Antibody variants against a Pseudomonas DUF3757 protein

The starting design is an antibody Fv directed at a DUF3757 domain-containing protein from Pseudomonas. Every complex described here is a computed model, and every binding outcome is a prediction drawn from such models, with nothing measured.

Target: MVIALFTGNAYADTATCPHTATIKEQPLKDGGFSYSAPGPEGRMWTGENEYAAKSYLGEVNFTNAKFNTDSQAVICSYEGDGEAGIRLALKPFNQWKAANGTAWQKQDCADSDISKCSFEYQK

Starting design: VH: QVQLQQSGPRLVRPSQTLSLTCAISGDSSRSSLHNLSWIRQSPSRGLEWLGRTYYKSTWKNEYAVSVKSRITVNPDTSRNQFTLQLNSVTPEDTALYYCARPKRIFNPETFAYWGQGTLVTVSS VL: QSALTQPASVSGSPGQSITISCTGTSSDVEDFSYVTWYQQHPDKAPKVLLYYNSIRLSGVSSRFSGSKSGNTASLTISGLQAEDQADYHCSSLASKNTLVFGGGTKLTVL

Computed backbone of the complex, before any changes:
Amino acid sequence: MVIALFTGNAYADTATCPHTATIKEQPLKDGGFSYSAPGPEGRMWTGENEYAAKSYLGEVNFTNAKFNTDSQAVICSYEGDGEAGIRLALKPFNQWKAANGTAWQKQDCADSDISKCSFEYQK
Amino acid sequence: QVQLQQSGPRLVRPSQTLSLTCAISGDSSRSSLHNLSWIRQSPSRGLEWLGRTYYKSTWKNEYAVSVKSRITVNPDTSRNQFTLQLNSVTPEDTALYYCARPKRIFNPETFAYWGQGTLVTVSS
Amino acid sequence: QSALTQPASVSGSPGQSITISCTGTSSDVEDFSYVTWYQQHPDKAPKVLLYYNSIRLSGVSSRFSGSKSGNTASLTISGLQAEDQADYHCSSLASKNTLVFGGGTKLTVL
Repeated sequence: MVIALFTGNAYADTATCPHTATIKEQPLKDGGFSYSAPGPEGRMWTGENEYAAKSYLGEVNFTNAKFNTDSQAVICSYEGDGEAGIRLALKPFNQWKAANGTAWQKQDCADSDISKCSFEYQK
Repeated sequence: QVQLQQSGPRLVRPSQTLSLTCAISGDSSRSSLHNLSWIRQSPSRGLEWLGRTYYKSTWKNEYAVSVKSRITVNPDTSRNQFTLQLNSVTPEDTALYYCARPKRIFNPETFAYWGQGTLVTVSS
Repeated sequence: QSALTQPASVSGSPGQSITISCTGTSSDVEDFSYVTWYQQHPDKAPKVLLYYNSIRLSGVSSRFSGSKSGNTASLTISGLQAEDQADYHCSSLASKNTLVFGGGTKLTVL
């Protein structure tokens, strides 16, 4: 790509957090669970909940996404009742930008509909 | 069921230290004390978050600026308890004190579990 | 003064809808992105109604809804009932994992 650093959306891709149906879990040896899901460009969303007393995967729904400007990570959170919770992250997302018509406010997006937390980035 | 049970004195004299204890039952996991907070409520100030403890490699604390110079909170993992010490109290520290626990490790700002509350009066 | 501003009181009649606002007006509220709403009846601890601005905790009536636009979050109670008479509090992160509450709103059901 031979263009200025601040090119328009013509060079950006769009992504969302993974749908819960795509998340796989694996028990950790010393308790808790690890999680993974397919991401863009063959990358993987990954995370752990070392405090999970049981599998939460069937008990959670997407609640929010966050962009961390320092690490350029998108962090996706899935929550249920009580202490049920799963968090996945993927980094980096270069030139991250909230997609139009979404629920993003600055670097935070809370909505039960994952598509309302879509974002753009440069490959 | 996670339950938070508070204990401590109801009357404290000015200049003394206010000490309260919160015991957690129904969760003996390694996260039971993580992100527990003390919150107080008074007619003049409403709800005020005072401070919390959290684990990140070691136990750490975060305190509200208004009380930071006078407050200490301590986790006691062996007893599954969380304590508050507030030094040099004045009548303005009269309030209903709660311990509270967040909904999730990942969401420290939403308190789903509350102790029964302890009304502490500071007067001479 | 609280970093989150709520009206001191609101009132409504059974069956009506009312809205309670929560405005982040202080520079000390650096991260006013996610608001939690609590209901508190007399002599009881606060109870979560909504978190992340609009997500209802399981078991909370759909008569409670939330929204946020800019620096103002709103809790709306539709089909007002006598048991909705309570204090309502908003909260948000302030800075670096510290929290603030609004001043609270007393709802009277006439």

Numbering runs sequentially along each chain. Binder residues are marked VH or VL, and all others belong to the target.

CDR-H3 faces an acidic stretch, where VH R101 forms a salt bridge with target E83, VH K103 forms one with E79, and VH R104 lies against both glutamates. VH S31 and VH I105 rest on target Y51, while VH F106 covers N49, G85, I86 and R87. VL Y52 hydrogen-bonds to target N64 and E79, and VL Y34 sits against N64, D108 and A110. Each mutant is built on and compared with the reference, the best design so far.

1. With VH R30G and VL S58A, predicted binding is about unchanged. Glycine gives up the arginine's hydrogen bond to the backbone of target D30, and alanine loses the serine's bond to D81. New bonds from VH K103 to the G82 backbone and from VL S33 to K66 may compensate, or the lost ones may be worth little. The starting design remains the reference.

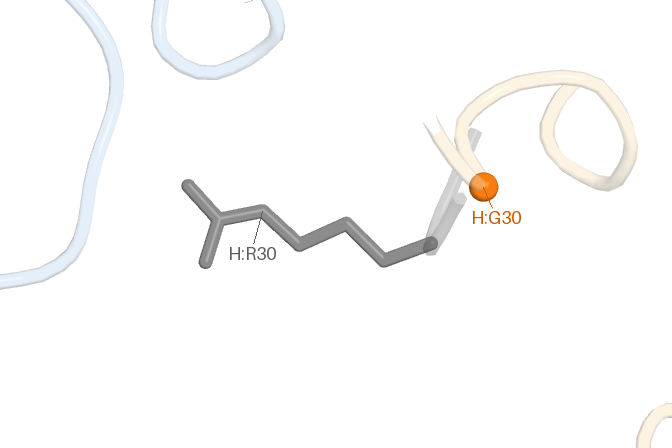
VH R30G, with the old binder laid onto the new pose and the old side chain gray, the new orange; target residues, blue in close-ups, are too distant to appear. Only one of the repeated predictions is pictured each time, with dashes for its possible hydrogen bonds; only those that persist from model to model count as bonds in the text.

2. VH R30Y is predicted to boost binding. This CDR-H1 position trades its bond to the target D30 backbone for packing against Y51, and VH D27 no longer sits near the like-charged E83. Aromatic contact and reduced repulsion are both plausible reasons for the gain. This mutant becomes the reference.

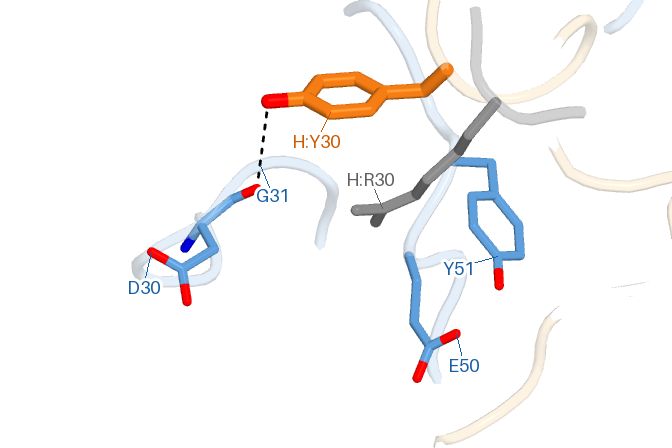
VH R30Y with target D30, G31, E50 and Y51.

3. The mutant carrying VH K103G and VH F106Q is expected to be a far weaker binder. In the reference, VH K103 pairs with target E79 and bonds to the backbone of G80 and G82, while VH F106 only grazes R87. The mutant cannot be placed reliably, so its contacts are unknown. Losing the lysine is a likely cause, but the edits are not tested separately. Neither is kept.

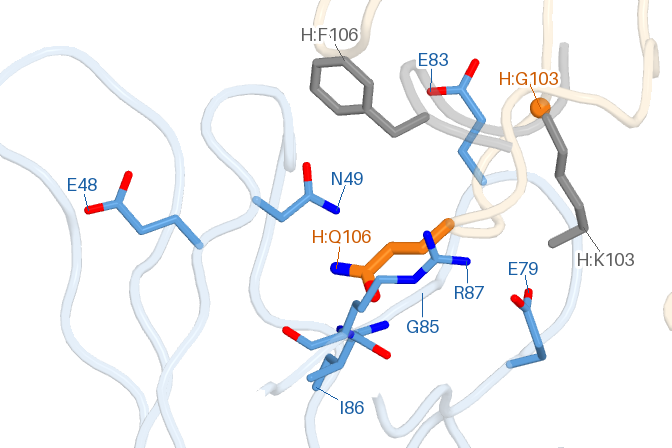
VH K103G and VH F106Q laid onto the earlier pose, with target residues including N49, E79, E83 and R87.

4. VL S33R makes little difference to predicted binding. In CDR-L1, the serine's hydrogen bonds to target K66 and D108 give way to a salt bridge and packing with D108. Neighbouring VL Y34 loses contact with N64 and A65, which may cancel the benefit of pairing the charges. The reference stands.

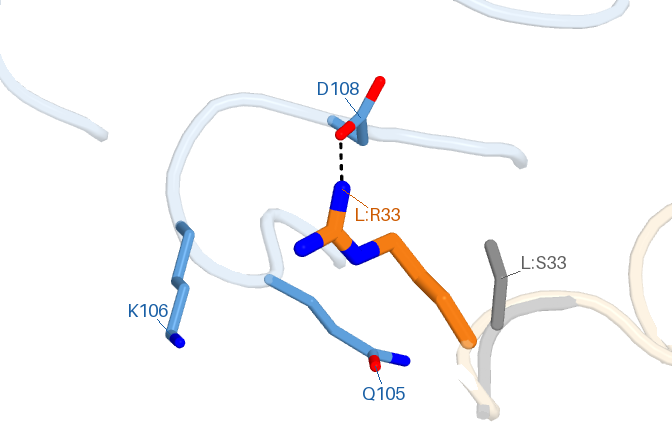
VL S33R with target Q105, K106 and D108, the old binder laid onto the new pose.

5. Together, VH R101K and VL I55L are predicted to diminish binding sharply. The original residues supply a salt bridge to target E83 and packing on T63, respectively, and no dependable pose emerges for their replacements. Charge and hydrophobicity are preserved, so reach or shape probably matters at one or both sites. Both edits are dropped.

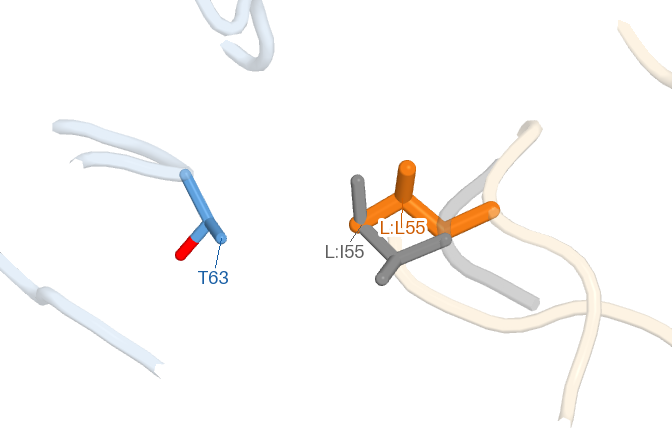
VL I55L beside target T63.

6. With VH S31F, the Fv is predicted to bind much more weakly. The reference serine in CDR-H1 hydrogen-bonds to target E83. Phenylalanine cannot make that side-chain bond and may be too bulky here, although the mutant's placement is too uncertain to confirm crowding. Serine stays.

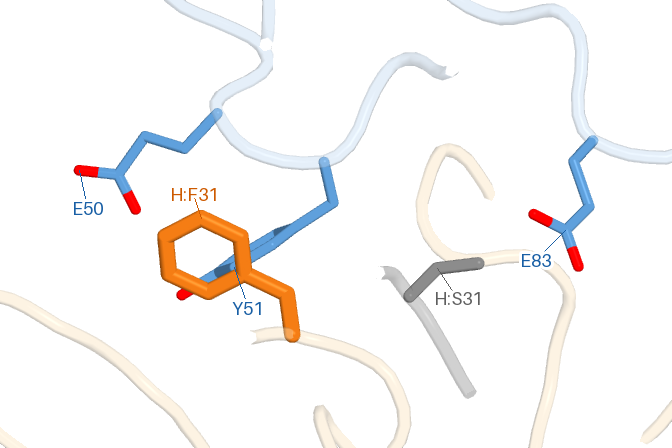
VH S31F laid onto the earlier pose, near target E50, Y51 and E83.

7. Combining VH Y55N with VL S58T is expected to give a much weaker binder. In the reference, VH Y55 of CDR-H2 bonds through its backbone to target Y51, and VL S58 of CDR-L2 merely brushes D81. These modest contacts do not explain so large a loss, and the mutant has no trustworthy pose to inspect. The reference is retained.

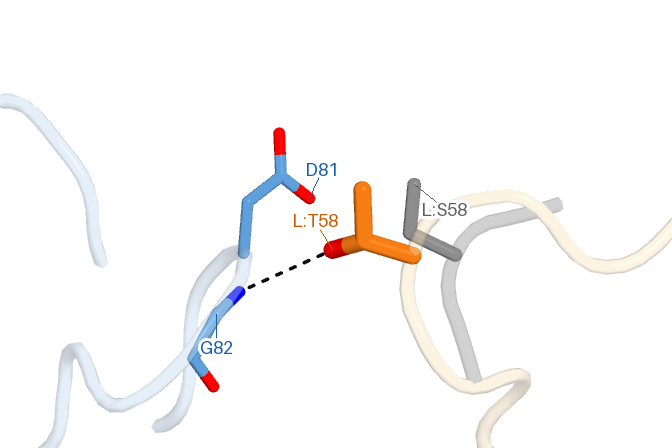
VL S58T with target D81 and G82.

8. VH R104K is predicted to diminish binding. In the reference, this CDR-H3 arginine forms a salt bridge with target E79, bonds to the A84 backbone and lies against G85. Lysine instead rests on Y51 and E83, bonding to the latter through its own backbone. Positive charge alone seems insufficient when the side chain no longer engages E79. The edit is set aside.

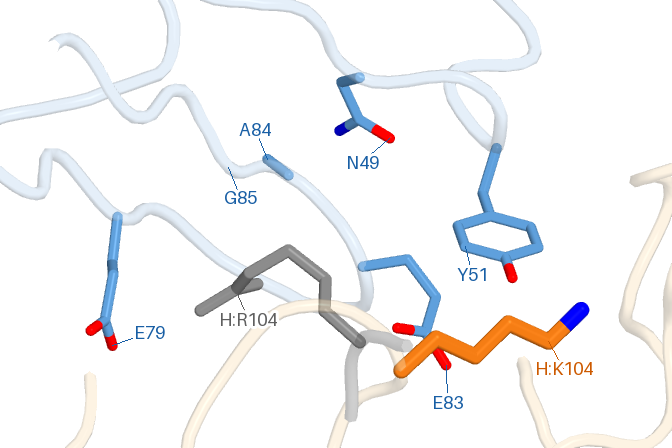
VH R104K among target Y51, E79, E83, A84 and G85.

9. The VL Y34F mutant is predicted to bind more tightly. Removing the hydroxyl removes hydrogen bonds to the backbone of target A65 and C109, yet the ring still lies against N64 and D108 and now packs against C109. A buried hydroxyl must shed its water, and these bonds perhaps do not repay that cost. The edit joins VH R30Y in the reference.

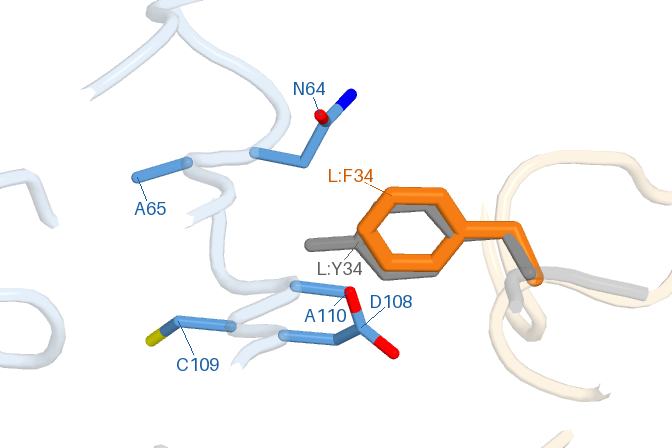
VL Y34F with target N64, A65, D108, C109 and A110.

10. Pairing VH S31R with VL F34Y is predicted to diminish binding greatly. The reference has VH S31 against target Y51 and bonded to E83, and VL F34 against N64, D108 and C109. The mutant's own contacts are unresolved. Restoring tyrosine undoes the previous gain and probably explains part of the loss, while arginine, like phenylalanine before it, may be too large for VH position 31. Neither edit is carried forward.

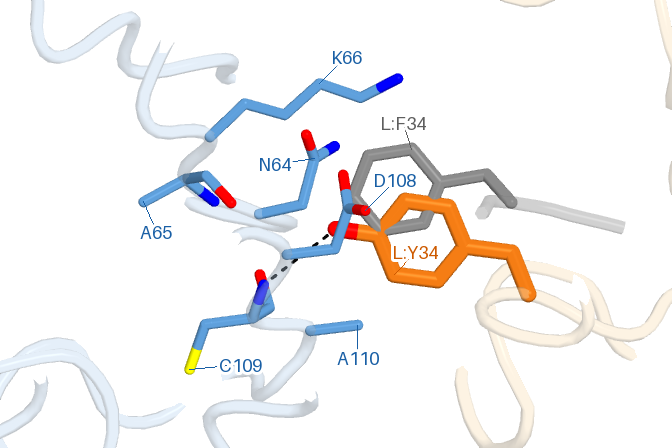
VL F34Y with target N64, K66, D108, C109 and their neighbours.

11. With VH R104N and VL I55R, the design is expected to be a far stronger binder. Asparagine replaces the salt bridge to target E79 with a hydrogen bond and nestles against E83, while VH N107 gains a bond and packing with E79. The shorter side chain may let CDR-H3 settle around that glutamate. In CDR-L2, VL R55 keeps the isoleucine's contact with T63 and adds a bond to the F62 backbone. This comparison alone cannot divide the credit, and both edits enter the reference.

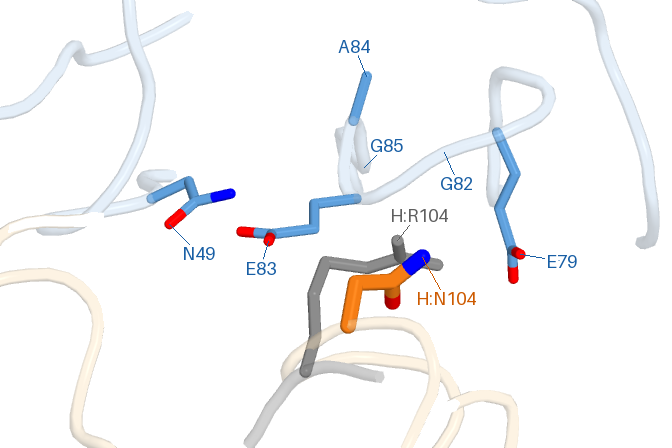
VH R104N among target N49, E79, G82, E83, A84 and G85.

12. The VL R55K mutant is predicted to bind about as tightly as the reference. Lysine stays against target T63 but loses the bond to the F62 backbone. That bond may be of little value, or new ones elsewhere, such as VH N104 to the A84 backbone, may offset it. Arginine is retained.

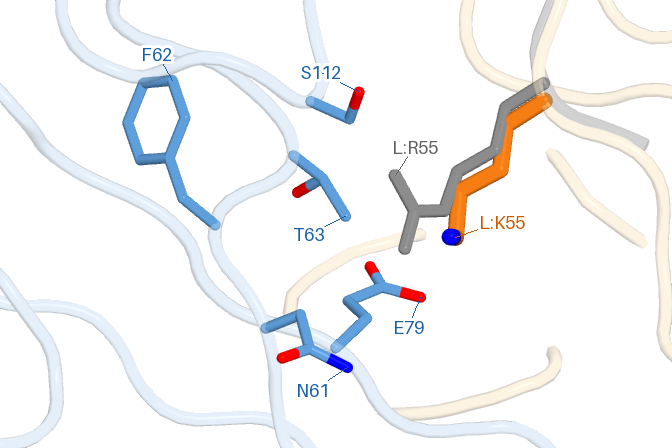
VL R55K near target N61, F62, T63, E79 and S112.

13. VH H34N leaves predicted binding essentially level. The CDR-H1 histidine leans on target Y51, whereas asparagine makes no lasting contact. This particular contact with Y51 therefore appears dispensable. The reference does not change.

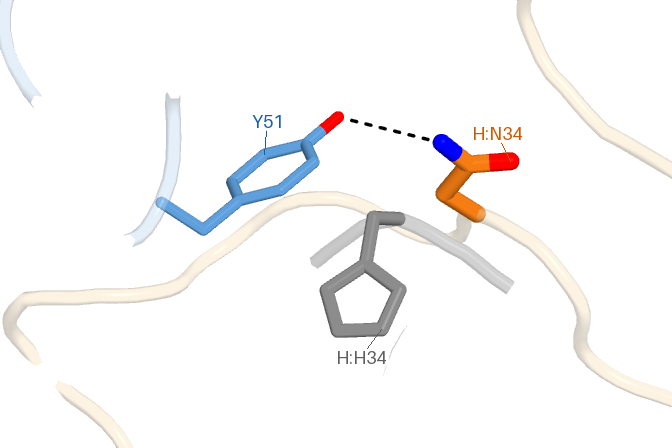
VH H34N beside target Y51.

14. A mutant with VH S32V and VH F106K is expected to be a comparable binder. Valine turns a glancing contact with target Y51 into packing, though VH H34 loses its own contact there. Lysine gives up the ring's packing on G85 and I86, keeps the contacts with N49 and R87, and adds a bond to the E48 backbone. Gains and losses may balance, and neither edit is adopted.

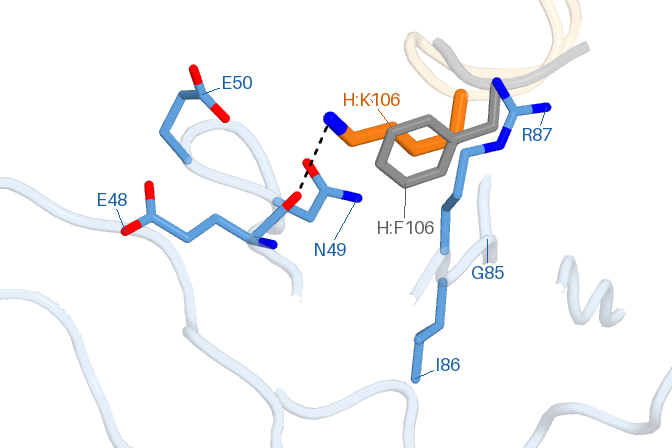
VH F106K with target E48, N49, E50, G85, I86 and R87.

15. With VL Y52W, the design is predicted to bind far more weakly. The CDR-L2 tyrosine fits against target T63, N64 and E79 and hydrogen-bonds to N64 and E79. Tryptophan retains only the packing on N64, and VH N107 also loses its hold on E79. The larger ring, lacking a hydroxyl, apparently disrupts a polar network shared by VH and VL. Tyrosine stays.

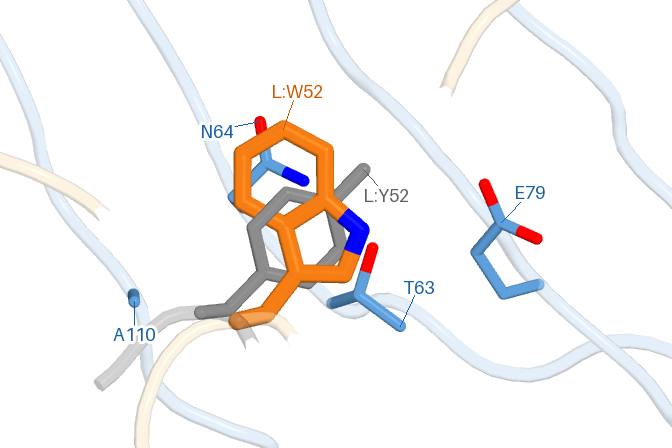
VL Y52W with target T63, N64, E79 and A110.

16. VL R55I has no appreciable effect on predicted binding. Isoleucine still contacts target T63, without the arginine's bond to the F62 backbone. This mutant differs from the design of paragraph 9 only by VH R104N, so that edit appears to account for most of the large gain in paragraph 11. The reference keeps VL R55.

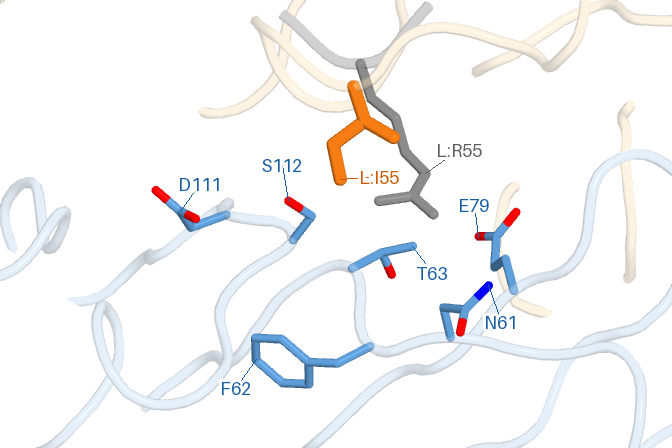
VL R55I with target residues including N61, F62, T63 and E79.

17. VH Y113F is predicted neither to boost nor to diminish binding noticeably. Either ring at this CDR-H3 position rests against target E83, suggesting that the hydroxyl adds little. VH N107 loses its contacts with E79, perhaps offset by new bonds from VH N104 to the backbone of E83 and A84. The edit is not kept.

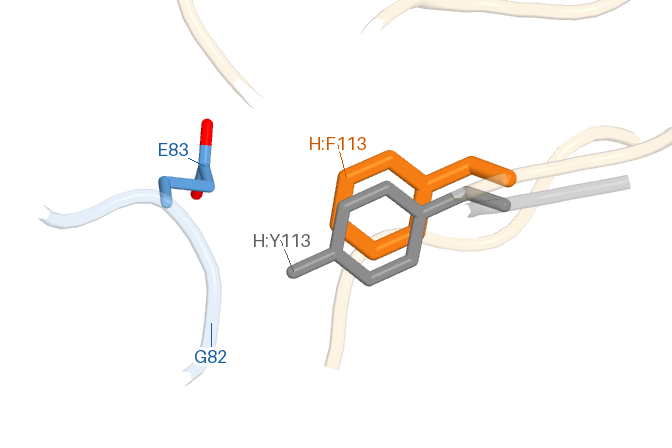
VH Y113F beside target G82 and E83.

The best design overall is mutant 11, which carries VH R30Y, VH R104N, VL Y34F and VL I55R. It is expected to be a far stronger binder than the start, and its interface is modelled with confidence.

Final design: VH: QVQLQQSGPRLVRPSQTLSLTCAISGDSSYSSLHNLSWIRQSPSRGLEWLGRTYYKSTWKNEYAVSVKSRITVNPDTSRNQFTLQLNSVTPEDTALYYCARPKNIFNPETFAYWGQGTLVTVSS VL: QSALTQPASVSGSPGQSITISCTGTSSDVEDFSFVTWYQQHPDKAPKVLLYYNSRRLSGVSSRFSGSKSGNTASLTISGLQAEDQADYHCSSLASKNTLVFGGGTKLTVL

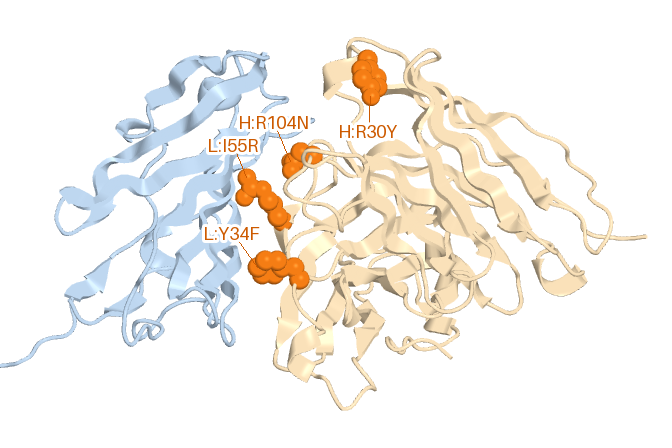
The final complex, with the target pale blue, the binder pale orange and the side chains that differ from the start as orange spheres.

The predictions favor a binder organized around target E79 and E83. VH R101 and VH K103 supply the positive charges, while VH N104, VH N107 and VL Y52 hydrogen-bond to E79. At VH position 104, short, neutral asparagine is preferred to arginine or lysine despite the acidic surroundings. Aromatic preferences depend on the site: tyrosine at VL 52, phenylalanine at VL 34, and tyrosine at VH 30, although that ring's contact with target Y51 is not evident in the final model.

There is more latitude at VL 33, VL 55, VH 34 and VH 113, and VH 106 accepts lysine, at least alongside VH S32V. The predictions argue against bulky residues at VH 31 and tryptophan at VL 52. They also disfavor VH K103G with VH F106Q, VH R101K with VL I55L, and VH Y55N with VL S58T, without showing which member of each pair is responsible.